# Mutating a minibinder against a fimbrial usher protein

The target is the fimbrial outer membrane usher protein of Enterobacteriaceae, possibly a single domain of it.

Target sequence: MVDFETETSKPFYFLARRADGEPLTFGYEVEDDEGNNVGLVGQGSRVFIRTEKVPVSVKVATDKQQGLFCKITFDKQIDENNVYICR

Starting binder sequence: GEVVTEEVEVPVTVEVDENHEAIIDNRPLELLKAKGNKNPPPIVAADVTEDNGDYIFIIIVLYPDGRVVRYTERGPRTVTITIPVIVEVEQ

The two are predicted to dock like this:
Amino acid sequence: MVDFETETSKPFYFLARRADGEPLTFGYEVEDDEGNNVGLVGQGSRVFIRTEKVPVSVKVATDKQQGLFCKITFDKQIDENNVYICR
Amino acid sequence: GEVVTEEVEVPVTVEVDENHEAIIDNRPLELLKAKGNKNPPPIVAADVTEDNGDYIFIIIVLYPDGRVVRYTERGPRTVTITIPVIVEVEQ
């Protein structure tokens, strides 16, 4: 189904940590469910994405050499004060 | 309508706040959309590290085509870079 109401992408910001408690790596890329680069990890493990709507999930690179990612899942909203866990 | 394509140089300013953290001023990039640019703006991330009374700024730019460009700059509290941005405006 095509959602004709999606006219512009929106910025979202959130804090995230890896499951082991370590911060995400600054400058690493964030992908949507389709494999598109939609964001970056900022300073202090703050993630910035630009998507049309709050995604169900995103993948964040954790090891560029091995091509490893962890996944963050959202529940319809992104709370900028919450600390999400990337698994 | 016809689409006009051009490359423009857009300033991005990064400042250090009282907590020694980077704050990005990317309003010039956001203004391109308000002026009718059809391309999504690049995503910008920045970090800073204190170094002998100055800061080292690491600025990462992710373009819509997936290309990533890294800038490293040194300054006391603020740096401004310019980045090339492809704009497409329908006439």

All structures and binding effects here are model predictions, so experiments might show something different.

## The binder's strands and the surface around target Phe26

The first candidate, P11E+A46V, is predicted to weaken binding to the target. Binder Pro11, in strand 1, has no lasting target contact, while Ala46, in strand 3, grazes target Phe26 and Gln43. The mutant cannot be placed reliably on the target, so its contacts offer no explanation. The starting design is kept.

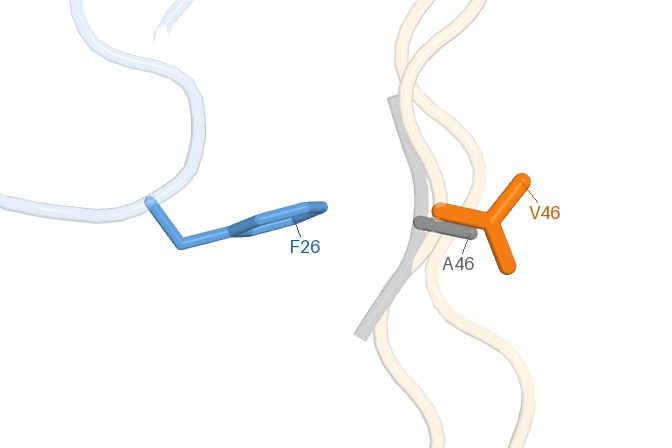
A46V is shown beside target Phe26, with the old side chain in gray, the new one in orange and the target in blue. Throughout, dashed lines are the polar contacts of just the one model drawn; the description keeps to bonds found in a majority of the models.

E21M+A22L+A45P+V48I makes predicted binding much weaker. Three of these binder residues originally meet target Gln43: Glu21 rests against it, Ala22 forms a backbone hydrogen bond to it, and Val48 brushes it. Binder Ala45 lies against target Leu40. Proline lacks the amide hydrogen used in strand pairing and may disturb strand 3, but with four mutations and no dependable model of the complex, that is only a guess. None is kept.

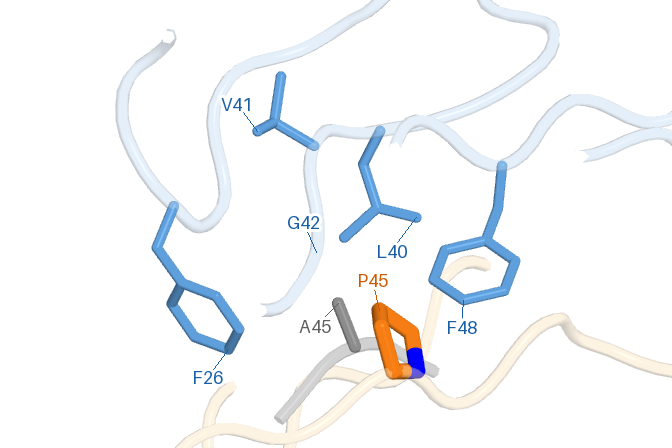
A45P is shown with target Phe26, Leu40, Gly42 and Phe48.

With I43V+V68P, the binder is expected to bind the target far less readily. Binder Ile43, in strand 3, sits against target Phe48 and Arg50, and binder Val68, in strand 5, against target Glu29. The new contacts are uncertain. Valine shortens a hydrophobic side chain and proline can distort a strand, so either could be responsible. Both are dropped.

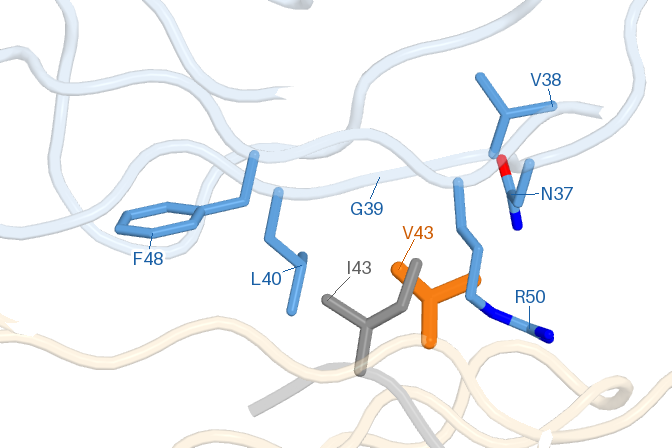
I43V is shown with target residues including Leu40, Phe48 and Arg50.

For the E30Y+D47I variant, predicted affinity falls relative to the best design so far, still the starting sequence. In binder helix 1, Tyr30 gains a hydrogen bond to target Arg50 where glutamate had no stable partner. In strand 3, Ile47 meets target Phe26 and Gln43 just as aspartate did. These contacts do not explain the loss, but they show that an added hydrogen bond need not improve a design.

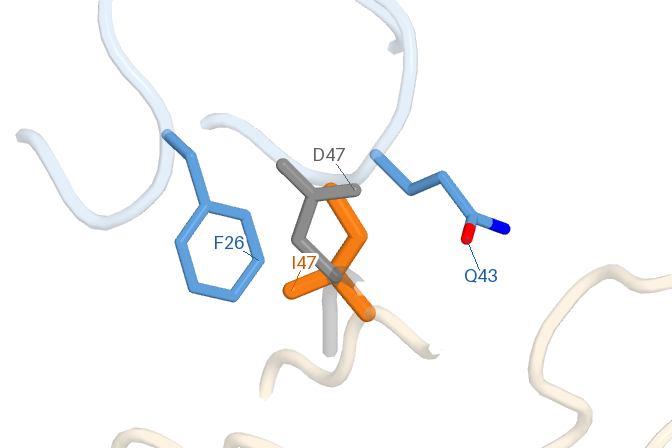
D47I is shown with target Phe26 and Gln43.

A22L+V68K greatly weakens modelled binding and is discarded. It changes binder Ala22, whose backbone bonds to target Gln43, and binder Val68, which touches target Glu29. Lysine beside glutamate looks attractive on paper, but the modelled complex is too uncertain to support a salt bridge or to show which mutation does harm.

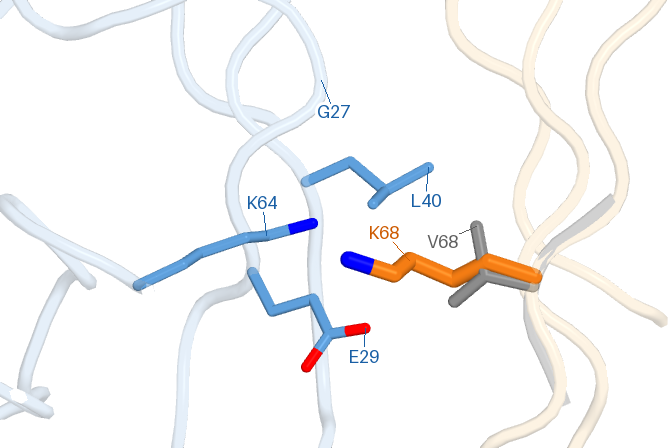
V68K is shown with the variant laid onto the earlier design's pose, near target Gly27, Glu29, Leu40 and Lys64.

## The helix, loop and sheet, from target Glu7 to Gln43

K33R+I60V makes predicted binding stronger. Binder Lys33, in helix 1, has no persistent contact, whereas Arg33 forms a salt bridge with target Glu7, despite approaching the like charge of target Arg50. In strand 4, Val60 retains isoleucine's contacts with target Phe26 and Leu40 and adds Gly27. Elsewhere, binder Arg70 comes near target Lys64, another positive pair. The salt bridge, a closer fit of the sheet, or both may outweigh the repulsion. Both mutations are carried forward.

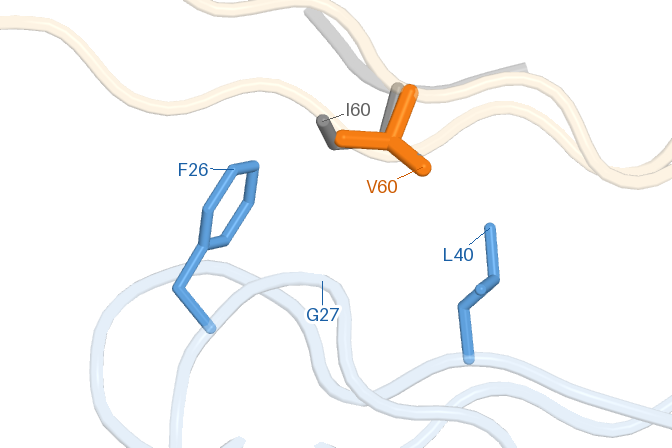
I60V is shown with target Phe26, Gly27 and Leu40.

Given I43T+V48A, the binder is predicted to bind far less readily than the best design so far. Binder Ile43 now lies against target Leu40, Phe48 and Arg50, while binder Val48 only skims target Gln43. The candidate has no well-defined bound position and is set aside. Like valine earlier, threonine offers less hydrophobic surface at position 43, suggesting that isoleucine's bulk matters, although neither mutation is tested alone.

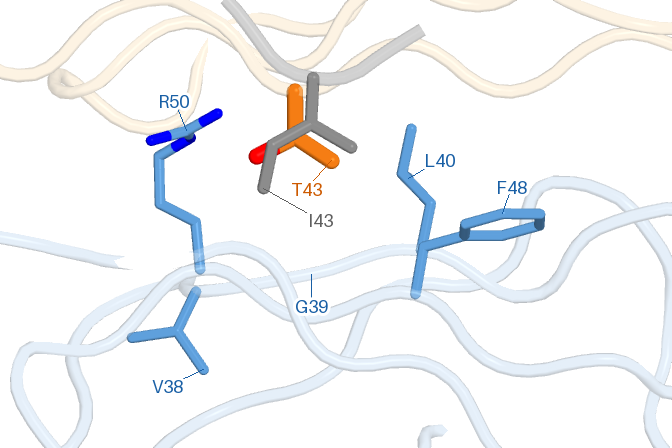
I43T is shown with target residues including Leu40, Phe48 and Arg50.

For the H20L+P40Y variant, computed affinity falls steeply. Both original contacts are faint: binder His20, in strand 2, with target Gln43, and binder Pro40, in a loop, with target Glu7 and Ser9. Replacing proline might loosen the loop, but there is no trustworthy complex in which to check this. The pair is dropped.

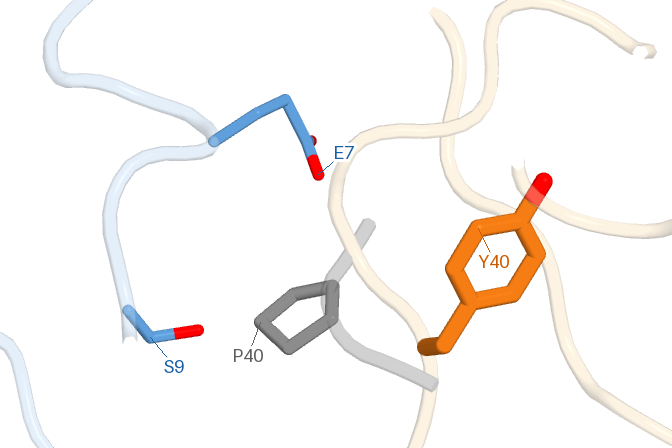
P40Y is shown with the variant laid onto the earlier design's pose, beside target Glu7 and Ser9.

A22Y+I58E sharply weakens predicted binding. Binder Tyr22 leans on target Gln43 without the backbone hydrogen bond that alanine made. In strand 4, Ile58 rests on target Phe26, which Glu58 hardly reaches. Binder Ala45 also loses contact with that ring, although binder Asp47 gains a hydrogen bond to target Gln43. The lost backbone bond and poorer hydrophobic cover are both plausible causes, and neither mutation is kept.

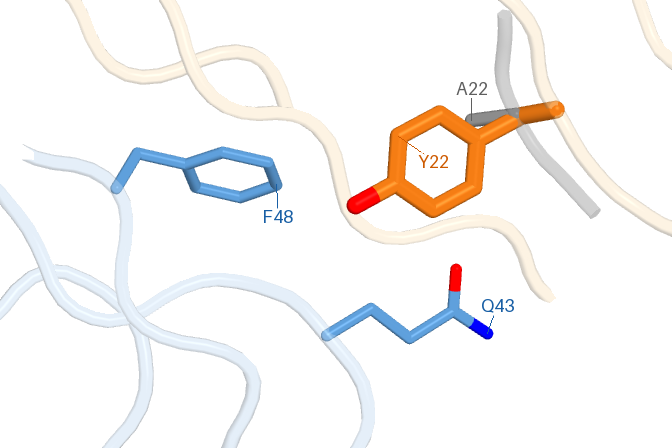
A22Y is shown with the old binder laid onto the new pose, near target Gln43 and Phe48.

A22L+N39R+V48Y+V60M makes modelled binding much weaker and is rejected too. Beforehand, binder Ala22 and the loop residue Asn39 form backbone hydrogen bonds to target Gln43 and Glu7, respectively. Binder Val48 lightly touches target Gln43, and binder Val60 fits against target Phe26, Gly27 and Leu40. Every replacement is larger, so crowding is possible, but the new arrangement is unresolved.

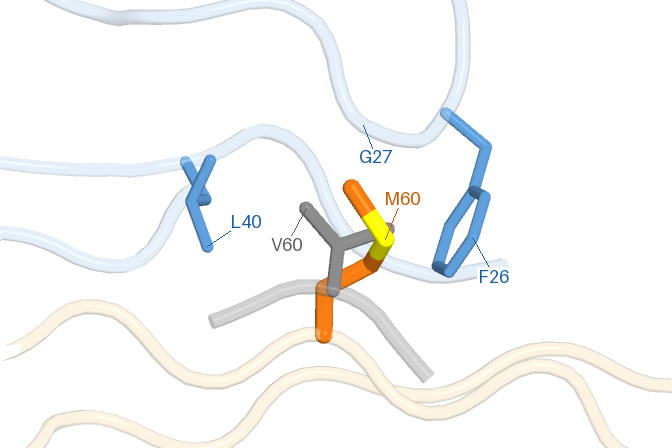
V60M is shown with target Phe26, Gly27 and Leu40.

Carrying R33K+N39D+D47T+L62F, the binder is expected to bind much less readily. The mutations replace binder Arg33 and Asn39, both partners of target Glu7, and Asp39 could repel that glutamate. They also alter binder Asp47, beside target Phe26 and Gln43, and binder Leu62, which lies across target Asn37, Gly39 and Leu40. Without a reliable bound structure, these effects cannot be separated. The best design so far is unchanged.

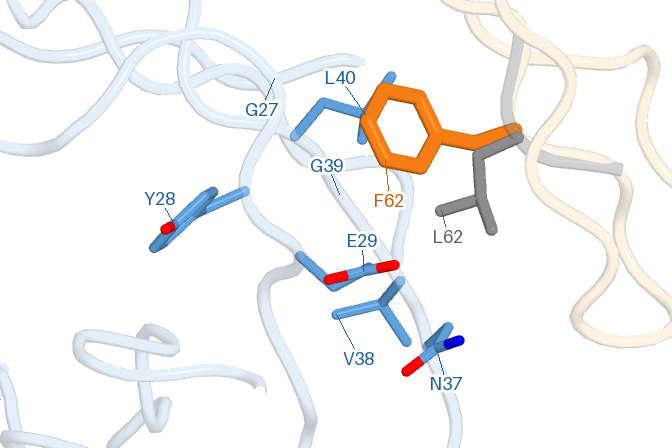
L62F is shown with the variant laid onto the earlier design's pose, near target residues including Asn37, Gly39 and Leu40.

## The patch between target Phe26 and Phe48, and its rim

For the A45I+E88T variant, predicted affinity rises greatly over the best design so far. Binder Ala45 reaches target Phe26 and Leu40, and Ile45 extends to Gly42 and Phe48 as well. Binder Pro40, Ile43 and Leu62 gain close contact with target Glu7, Ile49 and Val38, respectively. Meanwhile, binder Val60 loses target Gly27, and binder Gly66 loses a backbone hydrogen bond to target Asn37.

Isoleucine suits a strand and plausibly fills hydrophobic space that alanine leaves empty. Binder position 88, in strand 6, has no lasting target contact before or after, though an indirect contribution cannot be excluded. Both mutations are carried forward.

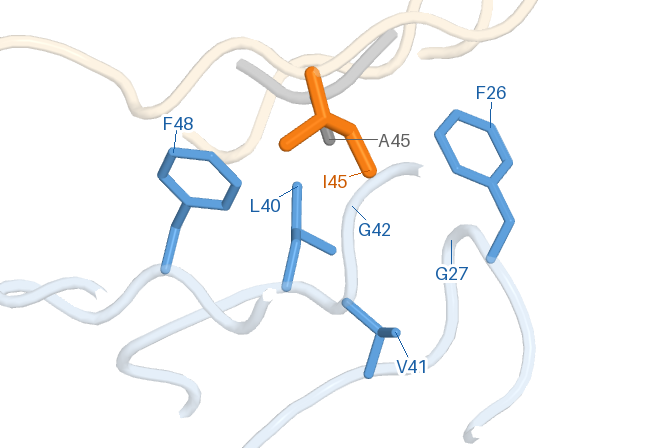
A45I is shown with target Phe26, Leu40, Gly42 and Phe48.

H20G+L31E+K38R+I45V strengthens predicted binding further. In the binder's loop, Lys38 only grazes target Glu7, whereas Arg38 forms a salt bridge with target Asp3. Binder Val45 reaches the same target residues as isoleucine, and binder Gly66 recovers its backbone bond to target Asn37. Binder positions 20 and 31 make no stable contact in either design. Adding polar interactions while preserving the hydrophobic fit may explain the gain, though no mutation is isolated. All four are kept.

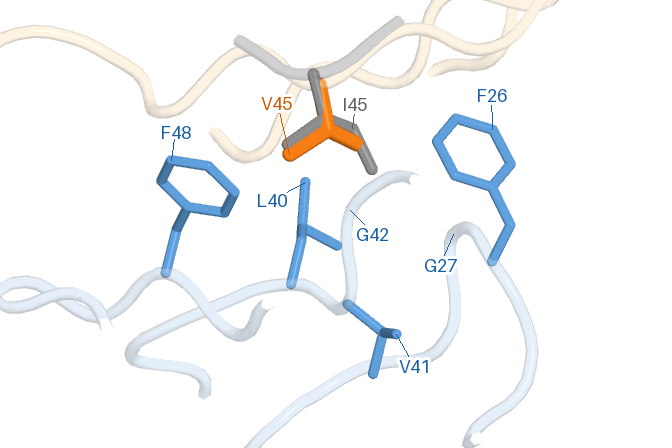
I45V is shown with target Phe26, Leu40, Gly42 and Phe48.

R38W+V61T makes computed binding weaker. Binder Trp38 gives up the salt bridge with target Asp3 and merely brushes target Glu5. In strand 4, Thr61 has the same marginal contact with target Leu40 as valine. Binder Arg70 gains a hydrogen bond to the backbone of target Gly27 but also nears the positive target Lys64. The lost salt bridge is a reasonable suspect, and the pair is dropped.

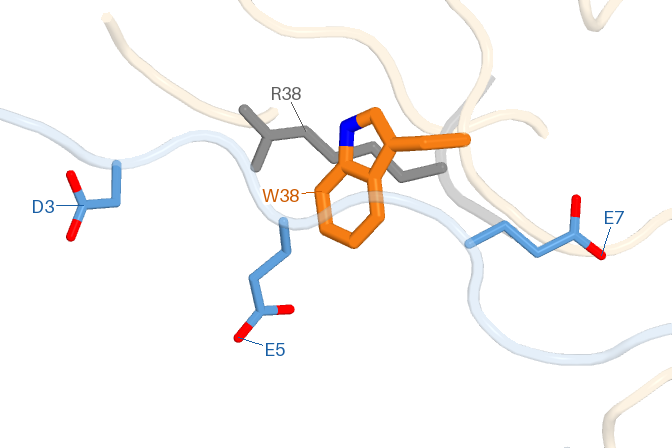
R38W is shown with target Asp3, Glu5 and Glu7.

With P40E+V45F, the binder is predicted to bind far less readily. Binder Glu40 loses proline's contact with target Glu7 and scarcely reaches target Arg50. Binder Phe45 retains target Phe26, Leu40 and Phe48 but loses Gly42. Nearby, binder Pro41 and Ile43 part from target Arg50 and Ile49, respectively, and binder Leu62 trades target Asn37 for Phe48. An oversized ring, a reshaped loop, or both may be shifting the interface. Neither mutation is kept.

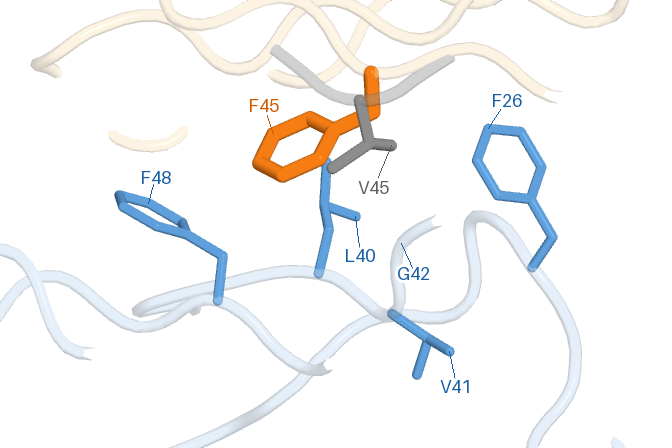
V45F is shown with target Phe26, Leu40, Gly42 and Phe48.

For the D47Y+V68Q variant, modelled affinity falls far below that of the best design so far. Binder Tyr47 still meets target Phe26 and Gln43, and binder Gln68 adds a hydrogen bond to the existing contact with target Glu29. Binder Glu30 gains a salt bridge with target Arg50, and binder Val48 a backbone bond to target Gln43. However, binder Ile43 loses target Phe48, and binder Leu62 loses target Val38. Those hydrophobic contacts may be worth more than the polar gains. The candidate is discarded.

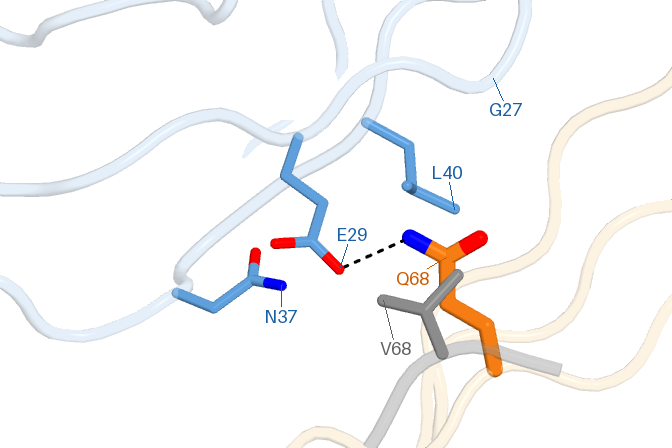
V68Q is shown with target Gly27, Glu29, Asn37 and Leu40.

## The whole interface

The best design overall is the one produced by H20G+L31E+K38R+I45V. It differs from the start by H20G+L31E+K33R+K38R+A45V+I60V+E88T and is predicted to bind far more strongly.

Final binder sequence: GEVVTEEVEVPVTVEVDENGEAIIDNRPLEELRAKGNRNPPPIVVADVTEDNGDYIFIIVVLYPDGRVVRYTERGPRTVTITIPVIVTVEQ

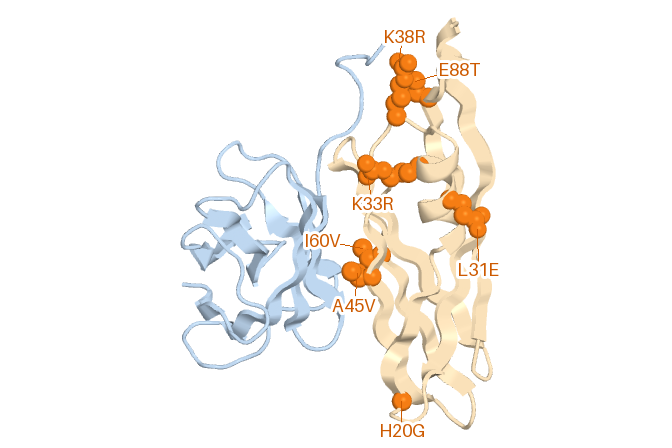
The final complex is shown with the target in pale blue, the binder in pale orange and the side chains that differ from the start as orange spheres.

The predictions favor a binder sheet that covers target Phe26, Leu40 and Phe48 with medium-sized aliphatic side chains: isoleucine at 43 and 58, valine or isoleucine at 45, valine at 60 and leucine at 62. Around this center, they favor keeping the backbone hydrogen bonds from binder Ala22 to target Gln43 and from binder Gly66 to target Asn37, along with binder Pro40, Pro41, Asp47 and Val68.

Arginine appears to suit the target's acidic N-terminal stretch. Binder Arg38 pairs with target Asp3, and binder Arg33 rests against target Glu7, though no longer as a salt bridge in the final design.

Because every candidate combines mutations, the preferences at single positions remain inferences. With that caution, the predictions favor avoiding proline in the binder's contacting strands, bulky residues at 22, an aromatic ring at 45, a smaller side chain at 43, a charge at 58, and polar contacts gained at the expense of the hydrophobic center.